# Greasy contacts on a mixed surface: a nanobody against RsfS

The chemical problem here is a target surface where aromatic and aliphatic side chains sit among charged ones. A binder has to cover the greasy parts closely without stranding polar groups there or leaving the charged parts poorly matched. The target is ribosomal silencing factor RsfS from Alphaproteobacteria, a protein that keeps the large ribosomal subunit from joining the small one. The binder is a nanobody, a single antibody domain that makes most of its contacts through three loops, CDR1 to CDR3. Every structure and every effect on binding described here is computed; none has been measured.

Target sequence: MHRLVMTSLDDDQAVEAVSIPLAGKSSIADYMVIASGRSTRQVASMATKLAEKIKAECGCIVRIEGLPAADWVLLDAGDIIIHLFRPEVRSFYNLERMWQFGEAPAASAATPQA

Starting nanobody sequence: QVQLQESGGGLVQAGGSLRLSCAVSGITFPILATYWYRQAPGKQRELVAIIFLPGFRLYADSAKGRFTISRDNTKNTVYLQMDNLKPEDTAVYYCNAYDKDGDYWGQGTQVTVSS

Folding the sequences together gives this model.
Amino acid sequence: MHRLVMTSLDDDQAVEAVSIPLAGKSSIADYMVIASGRSTRQVASMATKLAEKIKAECGCIVRIEGLPAADWVLLDAGDIIIHLFRPEVRSFYNLERMWQFGEAPAASAATPQA
Amino acid sequence: QVQLQESGGGLVQAGGSLRLSCAVSGITFPILATYWYRQAPGKQRELVAIIFLPGFRLYADSAKGRFTISRDNTKNTVYLQMDNLKPEDTAVYYCNAYDKDGDYWGQGTQVTVSS
Repeated sequence: MHRLVMTSLDDDQAVEAVSIPLAGKSSIADYMVIASGRSTRQVASMATKLAEKIKAECGCIVRIEGLPAADWVLLDAGDIIIHLFRPEVRSFYNLERMWQFGEAPAASAATPQA
Repeated sequence: QVQLQESGGGLVQAGGSLRLSCAVSGITFPILATYWYRQAPGKQRELVAIIFLPGFRLYADSAKGRFTISRDNTKNTVYLQMDNLKPEDTAVYYCNAYDKDGDYWGQGTQVTVSS
């Protein structure tokens, strides 16, 4: 499944596709994949093609959030979570920094308490 | 200053339900995501669920099908509905949120599930 996802994003000319392994860090998935599209149309197209390919090749149903707006689309394929962004939205949320190399977003932050 | 306060924890029998609340005050910038974590004695803190600003939700495997994260924007409160609770769910539950300037944590609320 992971190879299928990365190949599909590359074929669709996704920008700055990254894969973050989560094994041993979180049970939310095995991988978190983050990529950008140059337009909401490209983001939506990449999302739809991925969901169809995963269903066809792996028999897995993909849960999709963020359509039709497609500024940010989340695909939950169980073992792999995929985030597709417009670049400015990606920078705003900075998810790969929070999940850097498999760390949970808040795990590295100090806990400020009054 | 942004502050988070959890509530809704307590003692419940296995198979029961609890709803945790995370009330957020002092908001100056949009809260980009809110997380529920839990930590059982002697174990590492683990992520349970996430709700992002657009309303997108993710769950850890241990929570799928039993827990539901939700948000009420009129009350600035994020909820974790926990159904079909098991003794393994016994932990201190923490909410965590962030905005562009920082990360914020609540004090935690104890959930104890008896067999």

Numbering runs sequentially along each chain and follows no antibody scheme. In the starting model, CDR2 supplies most of the contact. Binder Phe52 rests against target Trp72, Leu74 and His83, Phe56 covers Glu65, Gly66, Trp72 and Leu74, and Leu58 meets Ile28, Leu74 and Ile81. In CDR1, Leu32 touches Phe92 and Tyr93, and in CDR3, Tyr98 lies against Met98. This is the first working design; each design below is compared with the working design of its moment.

## CDR2 and the CDR3 tyrosine

The first design carries P54L + G55Q, two neighbors in CDR2. It is less likely to bind, by the model, and the working design stays as it was. Pro54 had rested against target Trp72 and Tyr93, while Gly55 only grazed Glu65. The model finds no reliable placement for the variant, so its new contacts are unknown. Glutamine's bulk in place of glycine may be hard to accommodate, though the pair cannot show which replacement matters.

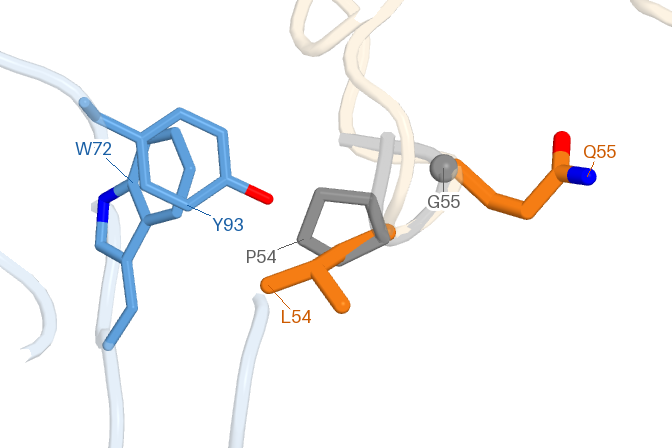
P54L + G55Q laid onto the earlier design's pose, with target Trp72 and Tyr93; old side chains are gray, new ones orange and target residues blue. Only one of the repeated predictions is pictured each time, with dashes for its possible hydrogen bonds; the text counts only contacts that most of the models share.

G55L + Y98R joins a CDR2 replacement to one in CDR3. Predicted affinity falls sharply, and neither is kept. Tyr98 had lain against target Met98; the variant has no dependable modelled pose to compare. Arginine puts a charge where an aromatic ring met a greasy side chain, a plausible cost, but leucine at 55 also adds bulk and the two effects are not separated.

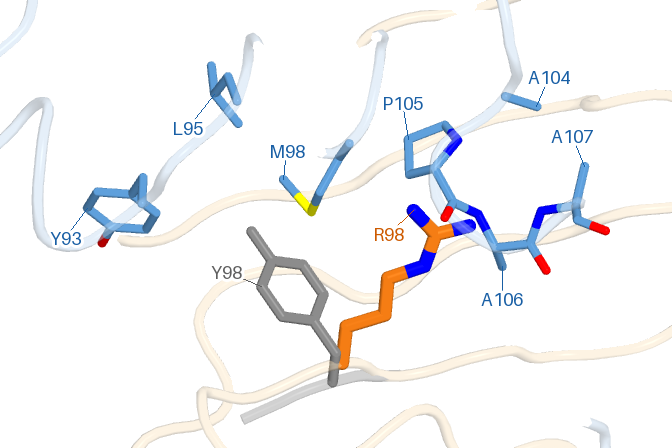
Y98R laid onto the earlier design's pose, with target Tyr93, Leu95, Met98, Ala104, Pro105, Ala106 and Ala107.

Y59L, near the end of CDR2, leaves predicted affinity about where it was, and Tyr59 is retained. Tyrosine made only marginal contact with target Ile28, and leucine does the same. With so little contact at stake, a small effect is unsurprising.

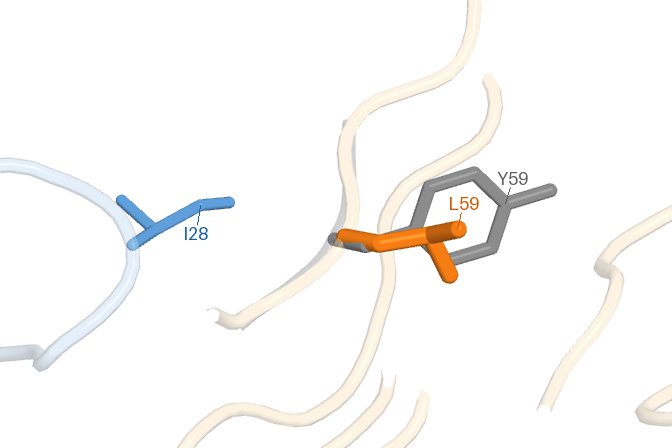
Y59L, with target Ile28.

F52L + L53F exchanges the side chains of two adjacent CDR2 positions. The result is far less likely to bind, by the model, so the working design is unchanged. Phe52 had covered target Trp72, Leu74 and His83, and Leu53 had touched Tyr93. No trustworthy pose emerges for the variant. The pair stays just as greasy overall, which suggests that the location of the aromatic ring matters.

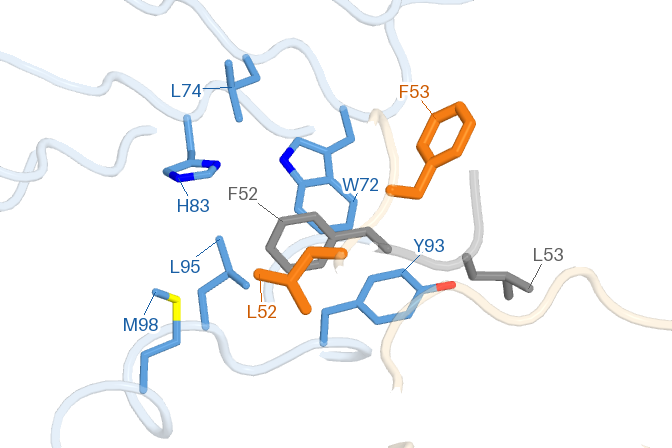
F52L + L53F, with target Trp72, Leu74, His83, Tyr93, Leu95 and Met98.

F52S + Y98F changes CDR2 and CDR3 together. Here too the model expects much weaker binding, and both original residues remain. Serine is small and polar, so it probably leaves the greasy surface of Trp72 and Leu74 poorly covered. Phenylalanine at 98 keeps the ring and loses only the hydroxyl. The variant's pose is too uncertain to apportion the loss.

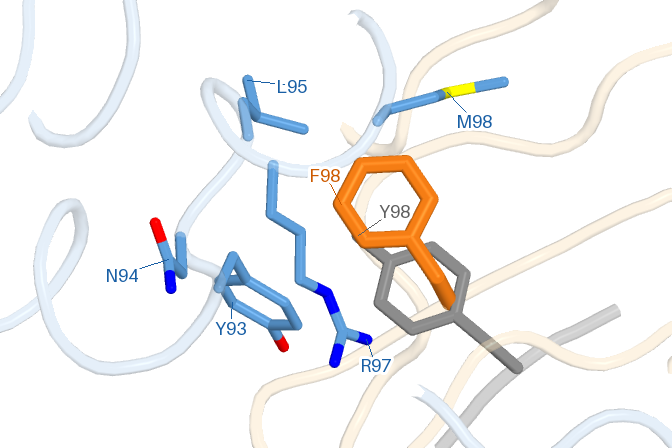
Y98F, with target Tyr93, Asn94, Leu95, Arg97 and Met98.

## Along CDR2

F56Y adds a hydroxyl to a CDR2 ring. Predicted affinity is essentially unchanged, and Phe56 stays. Tyrosine keeps the contacts with target Glu65, Gly66, Trp72 and Leu74, and its side chain gains a hydrogen bond to the backbone of Trp72. Meanwhile the backbone of neighboring Arg57 loses its hydrogen bond to Glu65. One gain and one loss may roughly cancel.

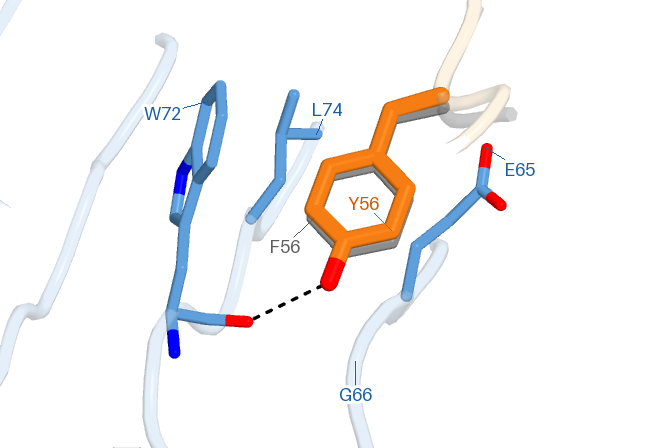
F56Y, with target Glu65, Gly66, Trp72 and Leu74.

F52M + Y104L pairs a CDR2 replacement with one in CDR3. Its predicted affinity drops by a large margin, and the working design carries on without it. Tyr104 had no steady contact with the target, whereas Phe52 covered Trp72, Leu74 and His83. Methionine is greasy but not aromatic, so the lost ring is the likelier problem. Without a settled pose, that remains an inference.

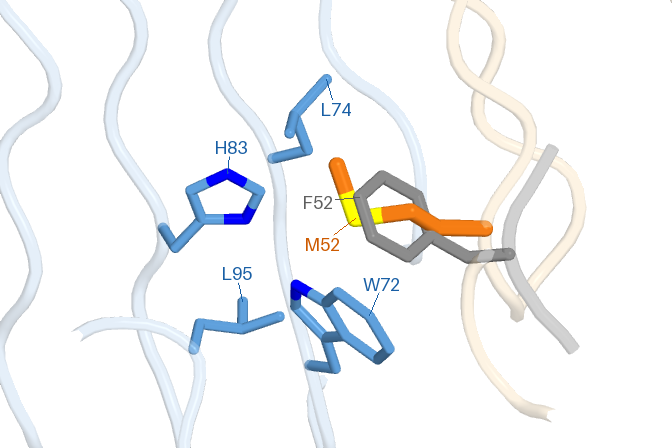
F52M, with target Trp72, Leu74, His83 and Leu95.

L58Y is a single replacement late in CDR2. The model rates it far less likely to bind, and Leu58 is kept. Leucine had rested against target Ile28, Leu74 and Ile81, an aliphatic patch. Tyrosine brings a polar hydroxyl to that patch, which may be what it tolerates poorly; the variant's own contacts cannot be read with confidence.

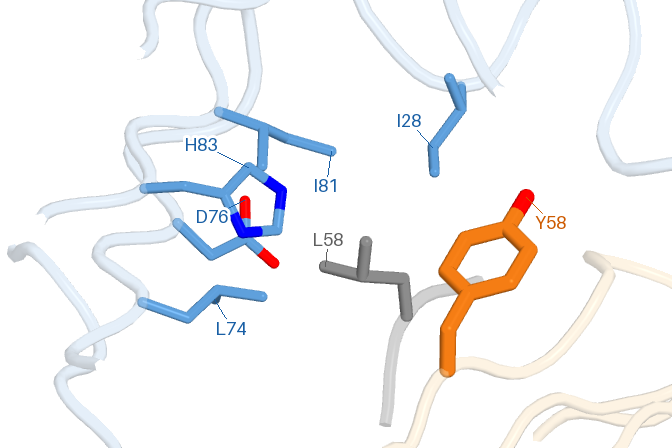
L58Y, with target Ile28, Leu74, Asp76, Ile81 and His83.

## CDR1 and CDR3 around the target helices

Y35L + F56L puts leucine at one CDR1 and one CDR2 position. Predicted affinity rises, and both replacements enter the working design. Tyr35 had only skimmed target Met98, while Leu35 rests firmly against it. Leu56 gives up Gly66 and Trp72 but reaches Arg63 and Asp76, keeping Glu65 and Leu74. The whole pose shifts, and Leu32 now meets Trp72 and Leu95 instead of Phe92. Better greasy contact with Met98 may help, but the gain belongs to the pair.

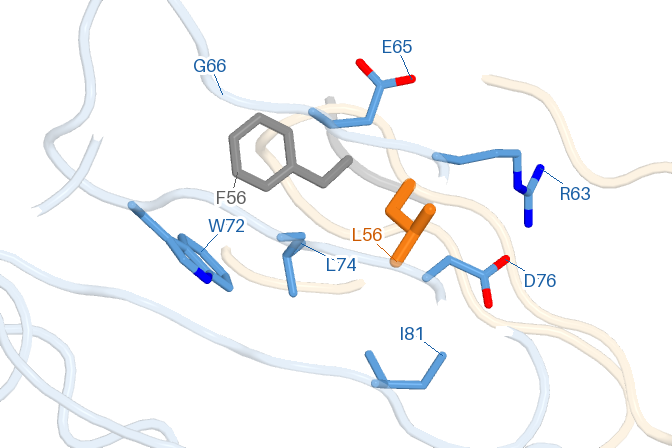
F56L, with target Arg63, Glu65, Gly66, Trp72, Leu74, Asp76 and Ile81.

D103F replaces an acid in CDR3 with an aromatic ring. This design is more likely to bind, by the model, and Phe103 is carried forward. Asp103 had no steady partner; Phe103 lies against target Met98 and Phe101. The pose moves again, bringing Ile50 and Phe52 onto Met98 while Leu53 leaves Trp72. A greasy ring plausibly suits these neighbors better than a charge.

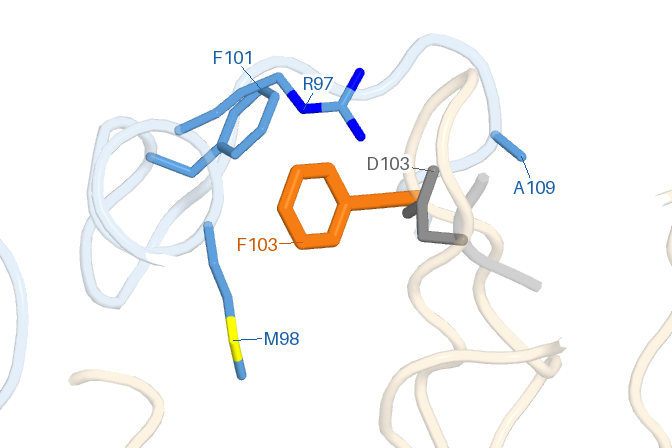
D103F, with target Arg97, Met98, Phe101 and Ala109.

I50L + L58W alters two CDR2 positions. Predicted affinity falls, and both stay as they were. Leu50 keeps target Trp99 but loses Met98. Trp58 gains Ile28, keeps Asp76 and Ile81, and loses Leu74, while framework residue Leu47 comes away from Trp99. Contacts are both won and lost as the pose shifts, and they do not identify a single cause.

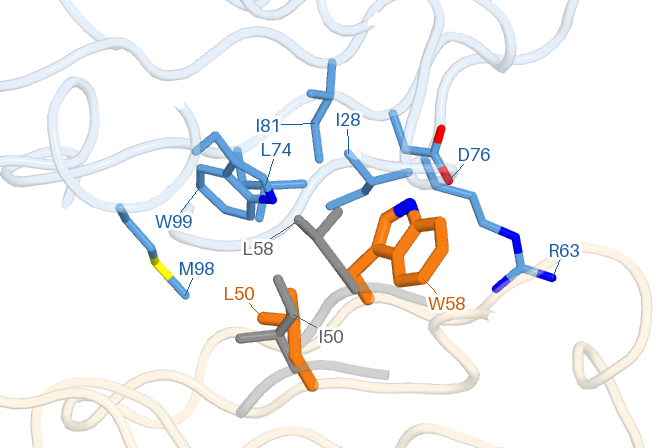
I50L + L58W, with target Ile28, Arg63, Leu74, Asp76, Ile81, Met98 and Trp99.

L32G + N96L trims a CDR1 side chain and adds a greasy one in CDR3. The model predicts stronger binding, and both replacements are kept. Leu32 had rested against target Phe92 and Tyr93; Gly32 merely brushes Trp72 and Tyr93. Leu96 makes light contact with Pro105, where Asn96 had no steady partner. As the pose shifts, Phe29 settles against Phe92 and the backbone of Pro30 hydrogen-bonds to Tyr93. The smaller glycine may make room for this, but the pair does not prove it.

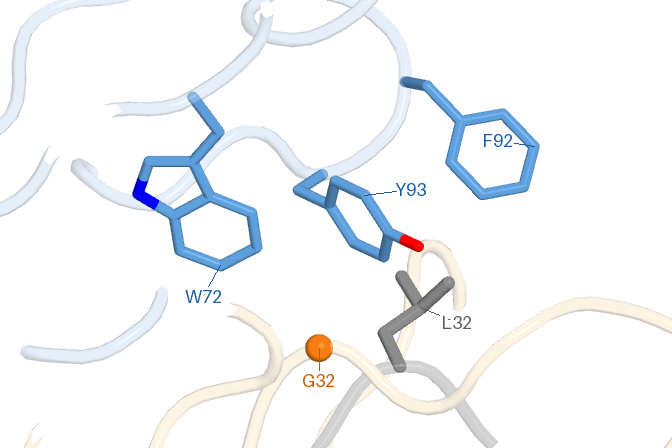
L32G, with target Trp72, Phe92 and Tyr93.

L35D tests a charge at the CDR1 position beside target Met98. Binding is predicted to be weaker, and Leu35 remains. Aspartate only grazes Met98, and the side chain of Tyr98 loses its hydrogen bond to the backbone of Tyr93. An acid against a greasy methionine is a likely mismatch, and as the only replacement here, it accounts for the fall.

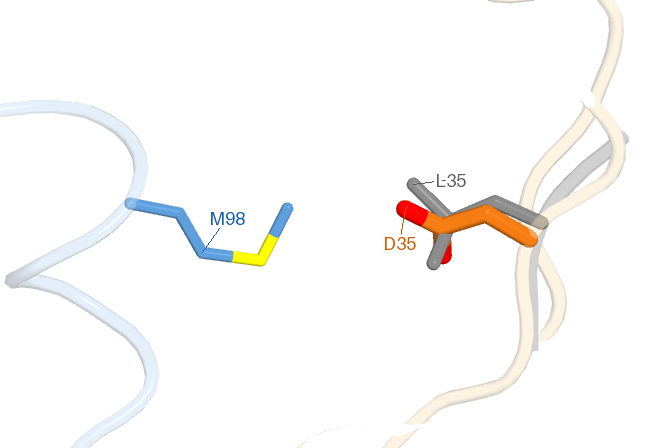
L35D, with target Met98.

Y98D + F103R replaces two CDR3 aromatics with opposite charges. The expected loss of affinity is large, and both aromatics stay. Tyr98 had hydrogen-bonded through its side chain to the backbone of target Tyr93 and Asn94 while touching Leu95 and Met98; Phe103 had covered Met98 and Pro105. Asp98 forms a salt bridge with Arg97, but Arg103 only skims Met98 and Phe101. The new charge pairing apparently does not repay the lost aromatic contact.

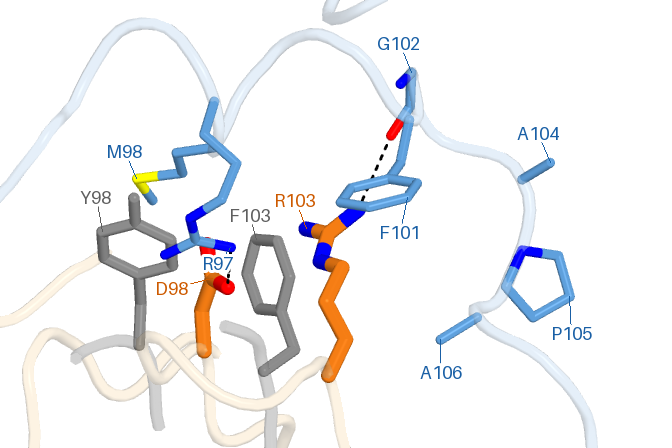
Y98D + F103R, with target Arg97, Met98, Phe101, Gly102, Ala104, Pro105 and Ala106.

Y98N + F103N puts a small polar side chain at the same two positions. It is much less likely to bind, by the model, leaving the working design intact. Asn98 has only slight contact with target residues 93 to 95, 97 and 98. Asn103 touches Arg97 and hydrogen-bonds through its side chain to that residue's backbone, yet loses Met98 and Pro105. Asparagine is probably too small and polar to replace the rings, though the share of each position is unresolved.

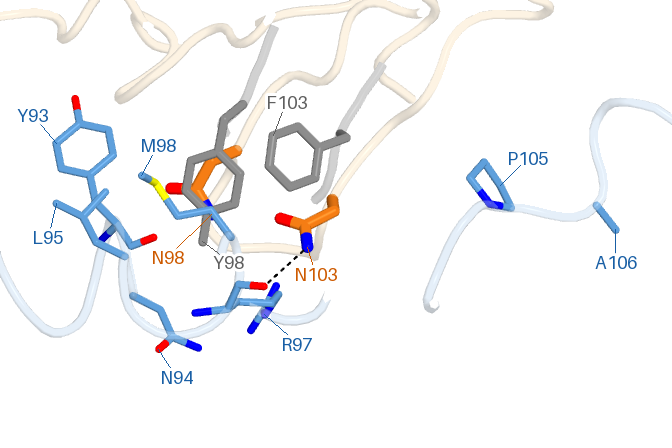
Y98N + F103N, with target Tyr93, Asn94, Leu95, Arg97, Met98, Pro105 and Ala106.

## CDR2 against the target strands

L58F places a ring at the late CDR2 position. Predicted affinity rises, and Phe58 joins the working design. Leucine had met target Ile28 and Ile81; phenylalanine holds both and adds Asp76. Nearby, Phe52 reaches Met32 and Leu56 reaches Leu75, although Leu35 loses Met98. A larger, wholly nonpolar side chain seems to cover this patch better.

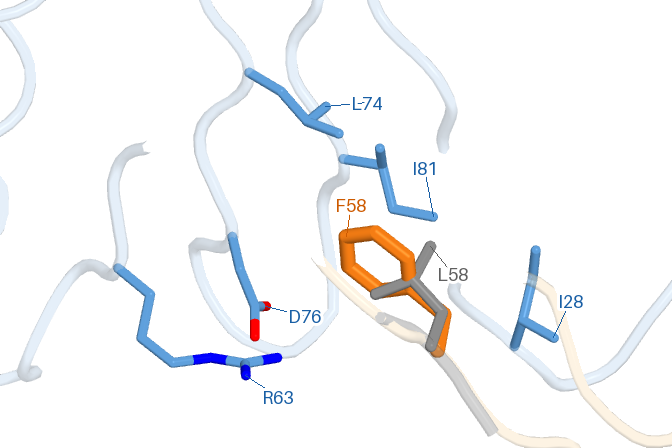
L58F, with target Ile28, Arg63, Leu74, Asp76 and Ile81.

F58Y differs from the working design by one hydroxyl. Even so, the model makes it far less likely to bind, and Phe58 is retained. Tyr58 still touches target Ile28 but loses Asp76 and Ile81. Leu47 also loses Ile28 and Trp99, while Tyr37 gains a side-chain hydrogen bond to the backbone of Glu103. The polar hydroxyl is the likely difficulty, since the ring itself is unchanged.

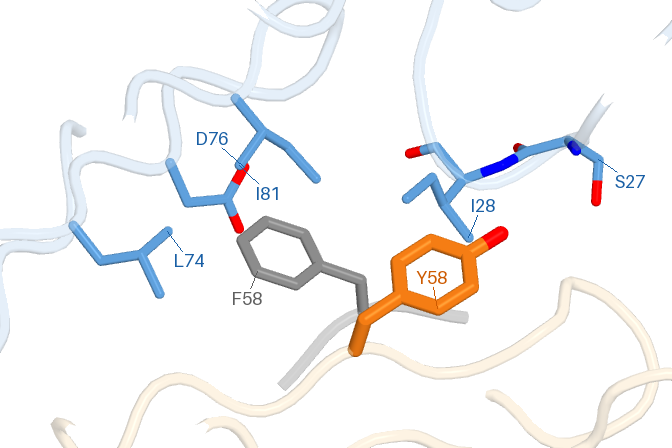
F58Y, with target Ser27, Ile28, Leu74, Asp76 and Ile81.

L53Y + L96A changes one position in CDR2 and one in CDR3. Predicted affinity barely moves, and neither is adopted. Tyr53 rests against target Trp72 just as Leu53 did. Ala96 loses the contact with Pro105, presumably because it is smaller. Either that contact matters little or a benefit at 53 hides its loss; the pair cannot say which.

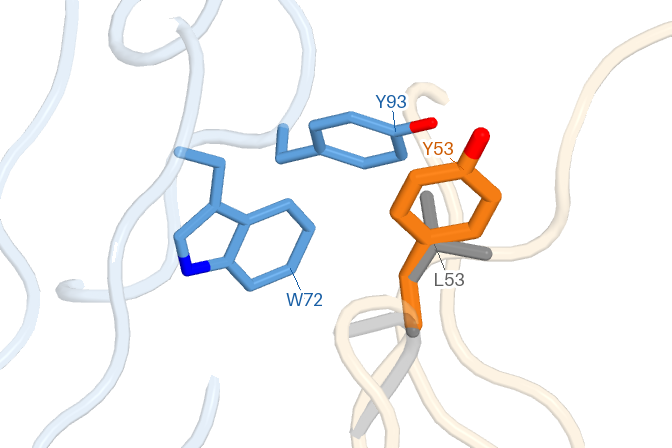
L53Y + L96A, showing L53Y with target Trp72 and Tyr93.

## The complete interface

The best design overall is the working design with Y35L + F56L + D103F + L32G + N96L + L58F, and it is far more likely to bind than the starting nanobody, by the model.

Final nanobody sequence: QVQLQESGGGLVQAGGSLRLSCAVSGITFPIGATLWYRQAPGKQRELVAIIFLPGLRFYADSAKGRFTISRDNTKNTVYLQMDNLKPEDTAVYYCLAYDKDGFYWGQGTQVTVSS

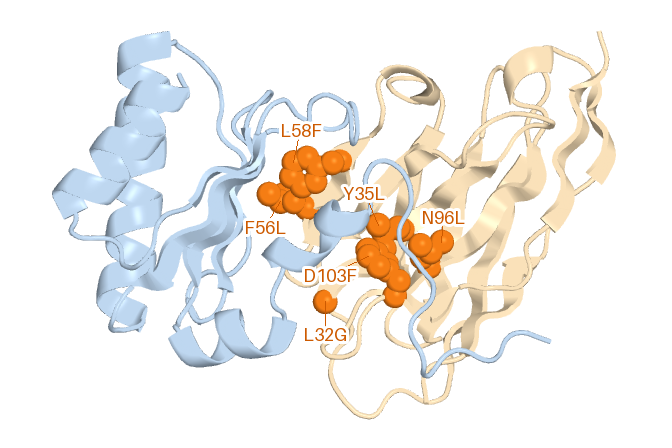
The whole final complex, with the target pale blue, the binder pale orange and the side chains that differ from the start shown as orange spheres.

## What this target wants from a binder

The predictions favor a nonpolar CDR2 surface against the target strands. Position 58 gives the clearest lesson: phenylalanine improves on leucine, while tyrosine fails badly from either starting point, so a hydroxyl there is best avoided. Position 52 appears to need phenylalanine against Trp72, Leu74 and His83. Leucine, serine and methionine all accompany large losses, though always beside a second replacement. Position 56 is more tolerant: tyrosine matches phenylalanine, and leucine belongs to a favorable pair.

Around the target helices, the predictions favor phenylalanine at 103 over aspartate, lying against Met98 and Pro105 in the final model. Tyrosine at 98 combines a ring with side-chain hydrogen bonds to the backbone of Tyr93 and Asn94. Arginine, phenylalanine, aspartate and asparagine there all appear in much weaker designs, but never alone. At 35, leucine is preferred to aspartate, so a charge facing Met98 is a poor choice.

Some advice must stay tentative. Glycine at 32 and leucine at 96 improve the design together, with no test of either alone, and glycine at 55 has been replaced only within losing pairs. Overall, the predictions favor greasy side chains over Trp72, Ile81 and Met98, with polar groups kept where they have a partner, as at Tyr98.